# Changes to a nanobody against a bacterial cold-shock protein

## The starting design

The starting design was a 126-residue nanobody (VHH), modelled against a bacterial cold-shock protein.

Target sequence: MITGTVKFFNADKGYGFITPESGGGDAFVHISAVERAGMSTLNKDQRVSYEMETDRRGKTSAVNLQAA

Starting nanobody: QVQLVESGGGLVQPGGSLRLSCVASGFTDDTSTYDISGWFRQAPGKEREGLSRIFVGPDDYTSYSDSVKGRFTISRDNAKNTVYLQMNSLKPEDTAVYYCARLLARSSEESYYEYWGQGTQVTVSS

Computed backbone of the complex, before any changes:
């Protein structure tokens, strides 16, 4: 589990980014991962924990979100 | 040249079903962006409404607005570069022009590319 802070989340566009506390690049998060976590949205500066998942193109995204 | 083309609209009775297709061409893989496809609709005199989105991961990830959840299903076929919207249990209030869109997202909220199809009319009437 990685801990980060929501940089922004736009529910109308269906995505946002999370800034990891440990540094490195921002993590993409799709609204489907937010809904799977039982949430309707994320708020700027919200602290969350998550895992990274890599697709077949080598791009990564945040999954398994939890309140931190 | 990037292009999205919708098809499958038409006239259907209440309770009926339609399947919309959105064929994408001209897109190239860009390591700095994240691709989100979606379906939207706009009825006369109303704001455009987001219905469903699909994000490519190892498996497809989907989300739905409350107005269509349980009735509509988004899916895609990578080999055909096509995104679908299966619409079931259609109601007169589903009457609208339906658009597909593809968003290339970046880590800055203001930095994204958005592409839209021309729209396909769906009319639900007895």
């Amino acid at each position: 589990m990685i801990t980060g802070t929501v940089k922004f989340f736009n529910a109308d566009k269906g995505y946002g980014f999370i800034t990891p506390e440990s540094g490195g690049g921002d993590a993409f998060v799709h609204i489907s991962a937010v809904e799977r976590a039982g949430m309707s949205t994320l708020n700027k500066d919200q602290r969350v924990s998550y895992e990274m998942e890599t697709d077949r193109r080598g791009k990564t995204s945040a999954v398994n979100l939890q309140a931190a | 040249q990037v292009q999205l083309v919708e098809s499958g609209g038409g006239l259907v009775q209440p309770g009926g079903s339609l399947r919309l297709s959105c064929v994408a061409s001209g897109f190239t893989d860009d390591t700095s962006t994240y691709d989100i496809s979606g379906w939207f609709r706009q009825a006369p005199g109303k704001e455009r409404e987001g219905l469903s989105r699909i994000f490519v991961g190892p498996d497809d990830y989907t989300s739905y607005s409350d107005s269509v959840k349980g009735r509509f299903t988004i899916s895609r076929d990578n080999a055909k570069n096509t995104v679908y919207l299966q619409m079931n249990s259609l109601k007169p209030e589903d009457t609208a022009v339906y658009y597909c869109a593809r968003l290339l997202a970046r880590s800055s909220e203001e930095s994204y590319y958005e592409y839209w199809g021309q729209g396909t009319q769906v009319t639900v009437s007895s």

All structures and binding outcomes here were computed, not measured. Numbering runs sequentially along each chain and follows no antibody scheme.

All three binding loops met the target. In CDR1, Tyr34 lay against target Phe17, Phe28, Lys59 and Thr60, while Asp35 paired with target Arg57. In CDR2, Phe55 rested on target Phe28 and His30. In CDR3, Leu103 and Ala105 covered target Tyr15. The site was thus an exposed aromatic patch with basic residues around it.

## Y34L

Y34L was predicted to be damaging. Besides its ring contacts, binder Tyr34 had hydrogen-bonded to the backbone of target Thr60. The mutant could not be placed reliably on the target. Leucine is hydrophobic but has neither a flat ring nor a hydroxyl, and either loss may have mattered.

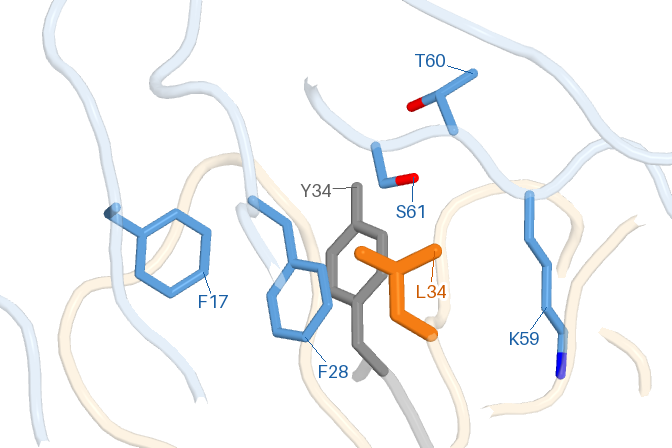
Y34L, with the old side chain in gray, the new one in orange, and target Phe17, Phe28, Lys59 and Thr60 in blue. These views use one predicted model apiece and draw its polar contacts as dashes; the description keeps to bonds found in a majority of the models.

## E109T

E109T was predicted to be tolerated, with no gain, so the running best stayed the same. Binder Glu109 had only grazed target Phe8 and Tyr15, and threonine still brushed Phe8. So peripheral a charge probably contributed little.

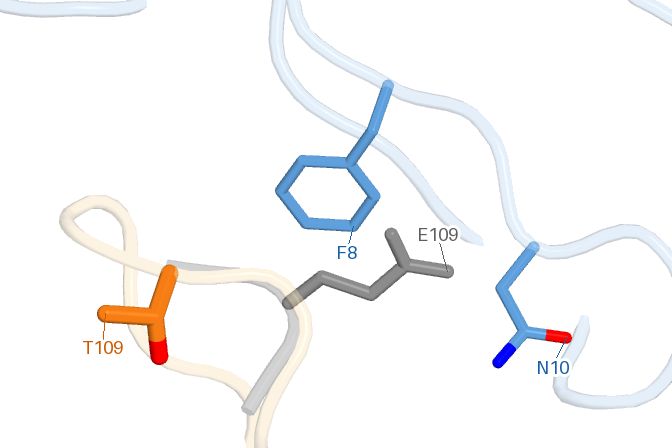
E109T beside target Phe8 and Asn10.

## V56S

V56S was expected to leave affinity about unchanged and was not kept. Binder Val56 had made glancing contact with target Asp55, Arg56 and Arg57, whereas serine skimmed only Asp55. There was apparently little hydrophobic contact to lose.

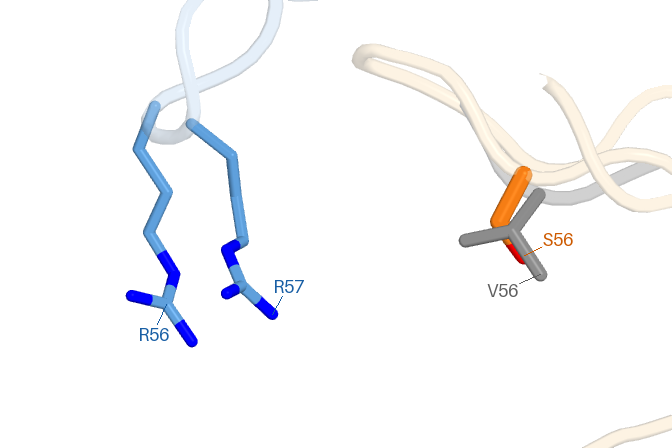
V56S near target Arg56 and Arg57.

## G57L + S107Y

G57L + S107Y gave a poorer predicted binder. Binder Gly57 had sat at the edge of target Asp55 and Arg56, while Ser107 touched target Phe17 and hydrogen-bonded through its backbone to target Lys7. No dependable arrangement emerged for the mutant. Both changes added bulk and may have crowded the loops, but neither was tested alone.

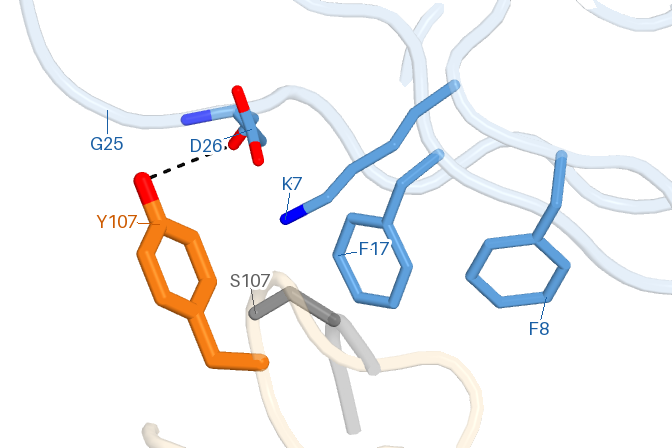
S107Y with target Lys7, Phe17 and Asp26.

## S107R + S108G

S107R + S108G was predicted to be advantageous and became the running best. Binder Arg107 kept the contact with target Phe17 and also reached Asp26. The backbone hydrogen bond to target Lys7 passed to binder Gly108, whose serine predecessor had lacked a consistent partner. Arginine suits a spot between an aromatic ring and an acid, and glycine may have let the loop adjust, although their contributions were not separated.

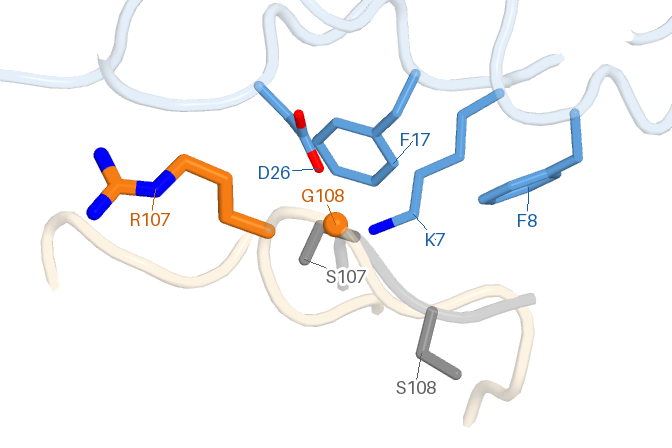
S107R + S108G with target Lys7, Phe8, Phe17 and Asp26.

## T31P

T31P was expected to enhance affinity and was carried forward. Binder Thr31 had leaned on target Gly58, whereas proline only brushed target Lys59. Elsewhere, binder Tyr34 regained a contact with Lys59 lost in the previous step, and binder Pro58 met target Ser61 and Val63, though other contacts disappeared. Proline restricts the backbone, so the benefit may have come from shaping CDR1.

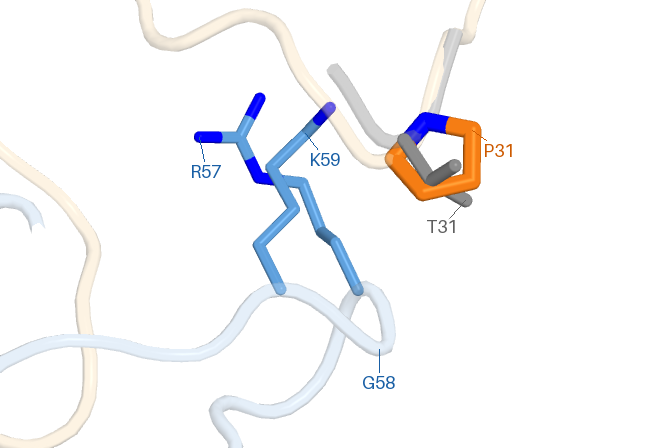
T31P beside target Arg57, Gly58 and Lys59.

## D29Y

D29Y was predicted to be severely damaging. Binder Asp29 had formed a salt bridge with target Lys59. Tyrosine lay against target Arg57 and Lys59 but could not offset their charge, and the bridge from binder Asp35 to Arg57 also broke. This basic stretch appeared to favor an acid over a ring.

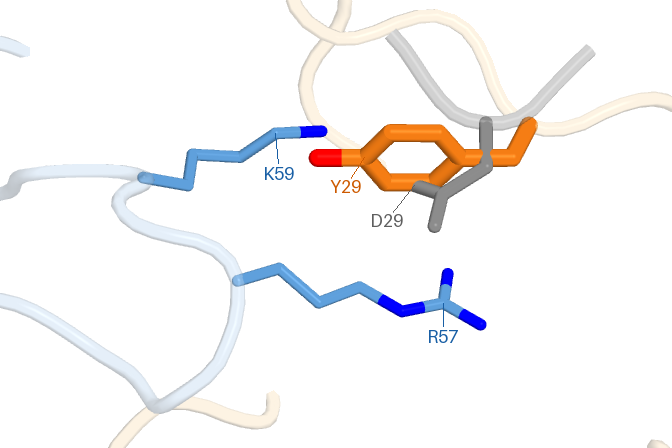
D29Y with target Arg57 and Lys59.

## F55Y

F55Y was predicted to destabilize the complex greatly. Binder Phe55 had rested on target Phe28 and His30. In the mutant the nanobody shifted, and Tyr55 instead touched target Phe8 and hydrogen-bonded to Asn10. An added hydroxyl needs room and a polar partner, which the original arrangement may not have offered in this background.

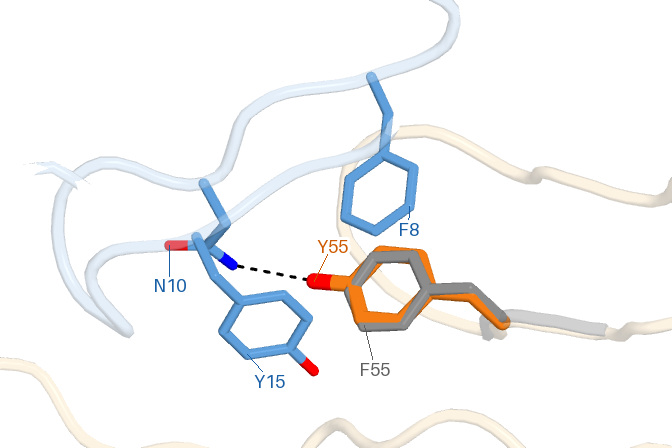
F55Y with target Phe8, Asn10 and Tyr15, the old binder overlaid on the new pose.

## V56D

V56D was expected to reduce affinity sharply. In place of valine's light contacts, binder Asp56 made a salt bridge and a backbone hydrogen bond with target Arg57. However, the bridges from binder Asp35 to Arg57 and from binder Asp60 to target Arg56 vanished. The new acid may have competed with existing ones for the same basic loop.

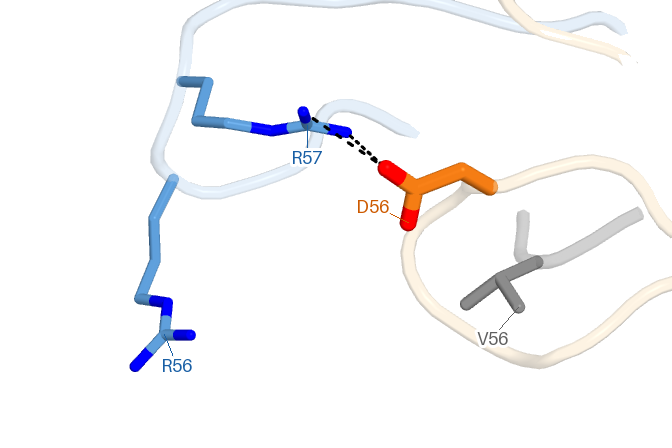
V56D next to target Arg56 and Arg57.

## L103K + A105Q + G108S

L103K + A105Q + G108S made a much poorer predicted binder, whose placement was uncertain. Binder Leu103 had contacted target Lys13 and Tyr15, binder Ala105 had touched the same tyrosine, and binder Gly108 had bonded to target Lys7. Lysine beside lysine and a polar group over the aromatic patch were plausible liabilities, but no single change could be blamed.

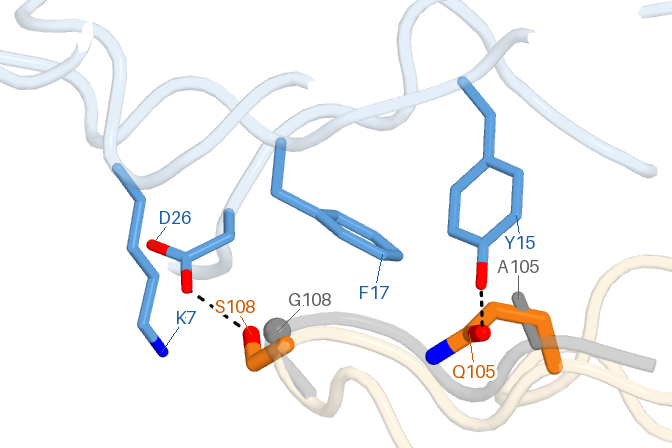
A105Q + G108S with target Lys7, Tyr15, Phe17 and Asp26.

## D29Y + F55Y

D29Y + F55Y was predicted to be highly damaging, as each change had been alone. Binder Tyr55 stayed on target Phe28 and His30 this time and hydrogen-bonded to Ser61. Binder Tyr29 bonded to the backbone of target Arg57 but gave up the salt bridge to Lys59, and binder Asp60 lost its bridge too. The new hydrogen bonds apparently did not compensate.

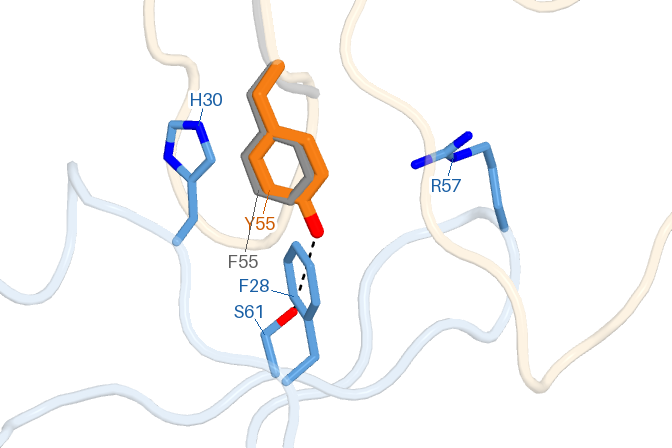
F55Y among target Phe28, His30, Arg57 and Ser61.

## F55Y + Y112E

For F55Y + Y112E, a large reduction in affinity was expected. Binder Tyr55 remained on target Phe28 and His30, without a hydrogen bond to Ser61. Binder Tyr112 had lain against target Lys13 and Tyr15, whereas glutamate offered only a salt bridge to Lys13. An unsatisfied hydroxyl and the lost ring contact could both have contributed.

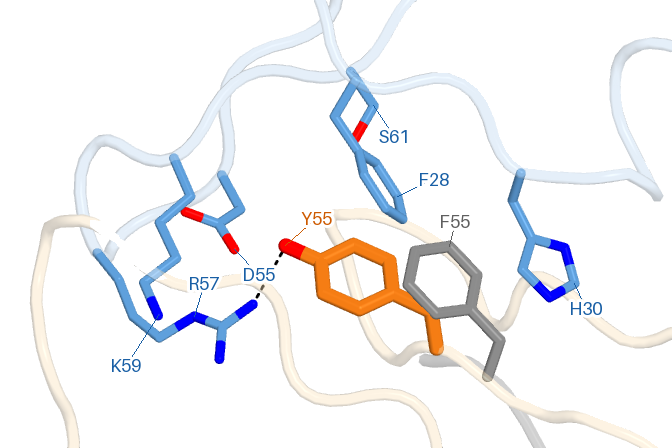
F55Y with target Phe28, His30, Lys59 and Ser61.

## D29Y + A105I + Y112E

D29Y + A105I + Y112E was predicted to destabilize the complex strongly. Binder Ile105 extended alanine's contact with target Tyr15 to Phe17 and Phe28. Meanwhile, binder Tyr29 lacked the bridge to target Lys59, and binder Glu112 again traded ring contacts for a charge pair. Any benefit from isoleucine could have been hidden by its companions.

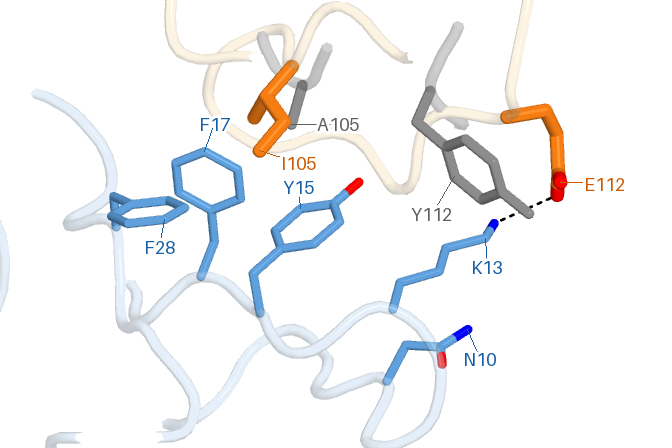
A105I + Y112E with target Lys13, Tyr15, Phe17 and Phe28.

## Y112E

Y112E alone gave a far poorer predicted binder. Binder Glu112 bridged to target Lys13 but left Tyr15. Binder Glu110 and Ser111 gained polar contacts nearby, while binder Asp35 and Ile36 parted from target Arg57 and His30, respectively. Exposed salt bridges compete with water, which may explain why they could not replace a ring lying against the target.

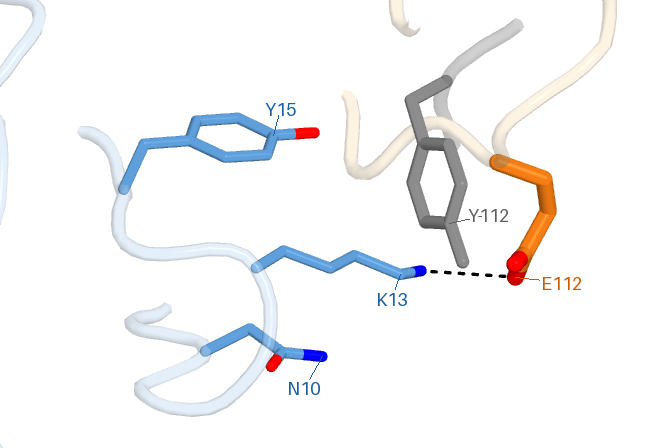
Y112E beside target Asn10, Lys13 and Tyr15.

## F55Y + V56D + A105I

F55Y + V56D + A105I was predicted to stabilize the complex, and this mutant became the running best. Binder Tyr55 kept the contacts with target Phe28 and His30 and added a hydrogen bond to Ser61. Binder Asp56 made a backbone hydrogen bond to target Arg57, and binder Ile105 spanned target Tyr15, Phe17 and Phe28.

F55Y and V56D had each been very damaging in the predictions when made alone, so the effects were not additive. Fuller coverage of the aromatic patch may have held the nanobody where the CDR2 changes fitted, but A105I was never isolated and the credit belonged to the combination.

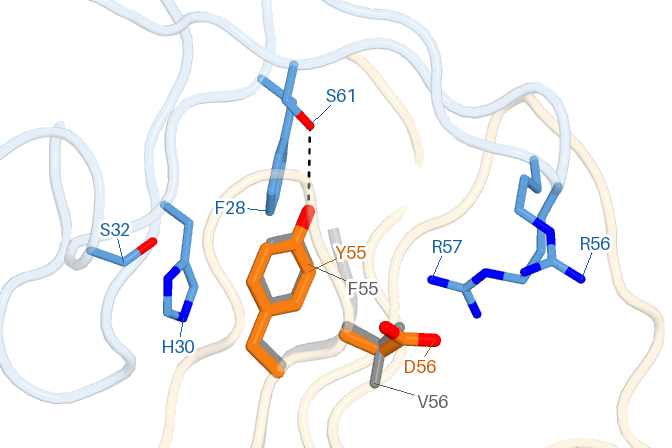
F55Y + V56D with target Phe28, His30, Arg57 and Ser61.

## D29F + Y55F + G108S

D29F + Y55F + G108S was expected to reduce affinity greatly. Binder Phe29 touched target Arg57 instead of bridging to Lys59, and binder Phe55 could no longer hydrogen-bond to target Ser61. Binder Ser108 bonded to target Lys7 and Asp26, evidently without rescuing the mutant. The result fitted a preference for an acid at binder position 29, though it did not isolate it.

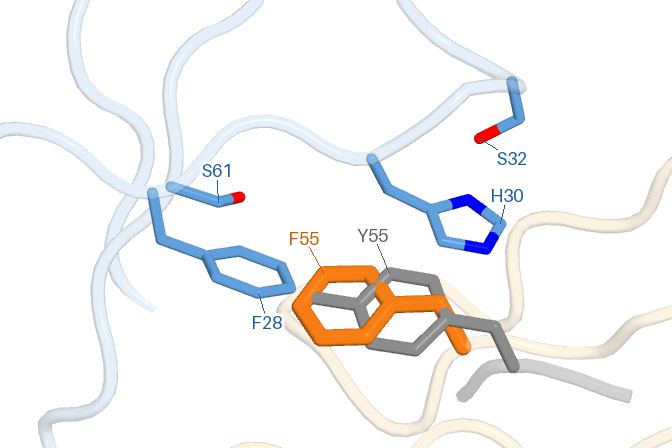
Y55F with target Phe28, His30, Ser32 and Ser61.

## D30W + Y34T + I36E

D30W + Y34T + I36E was predicted to be very damaging and yielded no trustworthy placement. Binder Asp30 had made a backbone hydrogen bond to target Lys59, while binder Tyr34 and Ile36 between them covered target Phe28, Thr60 and His30. Losing the tyrosine echoed Y34L, although the added bulk and shifted charge might also have disturbed CDR1.

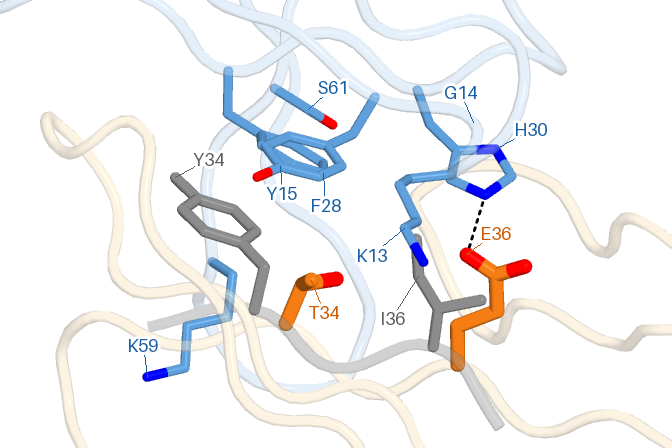
Y34T + I36E with target Tyr15, Phe28, His30 and Lys59.

## Y61P

Y61P produced a poorer predicted binder. Binder Tyr61 had stretched along target His30, Ile31 and Ser32, but proline reached only His30. Binder Tyr55 also lost its hold on target Phe28 and Ser61, suggesting that proline both removed useful surface and distorted CDR2.

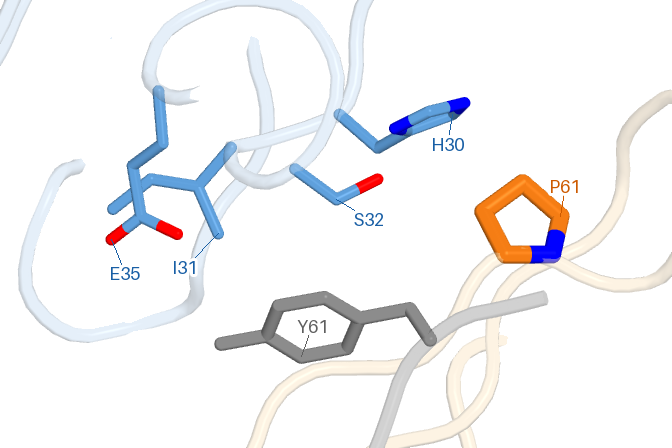
Y61P beside target His30, Ile31 and Ser32.

## I105V + G108S

I105V + G108S was predicted to destabilize the complex severely. Binder Val105 still met target Tyr15 and Phe28 but no longer Phe17, and binder Ser108 lost glycine's backbone bond to target Lys7. The nanobody shifted, and its Tyr55 no longer bonded to target Ser61. Shorter reach, reduced backbone freedom or both may have been responsible.

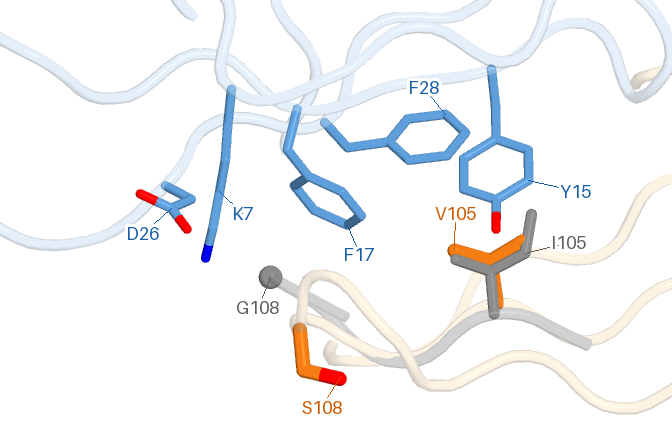
I105V + G108S with target Lys7, Tyr15, Phe17 and Phe28.

## The final design

The overall best carried T31P + F55Y + V56D + A105I + S107R + S108G. It was a far better predicted binder than the start, with a confidently modelled interface.

Final nanobody: QVQLVESGGGLVQPGGSLRLSCVASGFTDDPSTYDISGWFRQAPGKEREGLSRIYDGPDDYTSYSDSVKGRFTISRDNAKNTVYLQMNSLKPEDTAVYYCARLLIRRGEESYYEYWGQGTQVTVSS

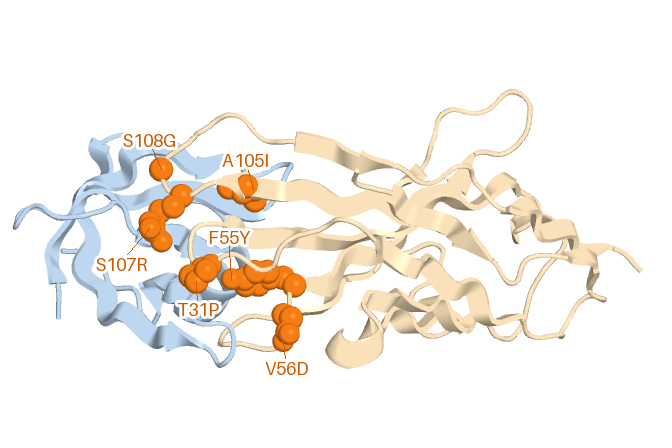
The whole final complex, with the target pale blue, the binder pale orange, and side chains that differ from the start as orange spheres.

## What this target wants from a binder

The predictions favored aromatic and hydrophobic cover for target Tyr15, Phe17, Phe28 and His30, supplied by binder tyrosines at 34, 55, 61 and 112 and isoleucines at 36 and 105. Around this patch, they favored an acid at binder position 29 facing target Lys59, proline at binder position 31, and the binder pair Arg107 and Gly108. Binder Tyr55 and Asp56 were favored only as a set with Ile105, while the light contacts at 56 and 109 tolerated serine and threonine, respectively, in the starting design.

The predictions argued against removing the rings at binder positions 34, 61 and 112, or putting one at 29. They also warned against trusting a new salt bridge that displaced existing charge pairs or aromatic contacts.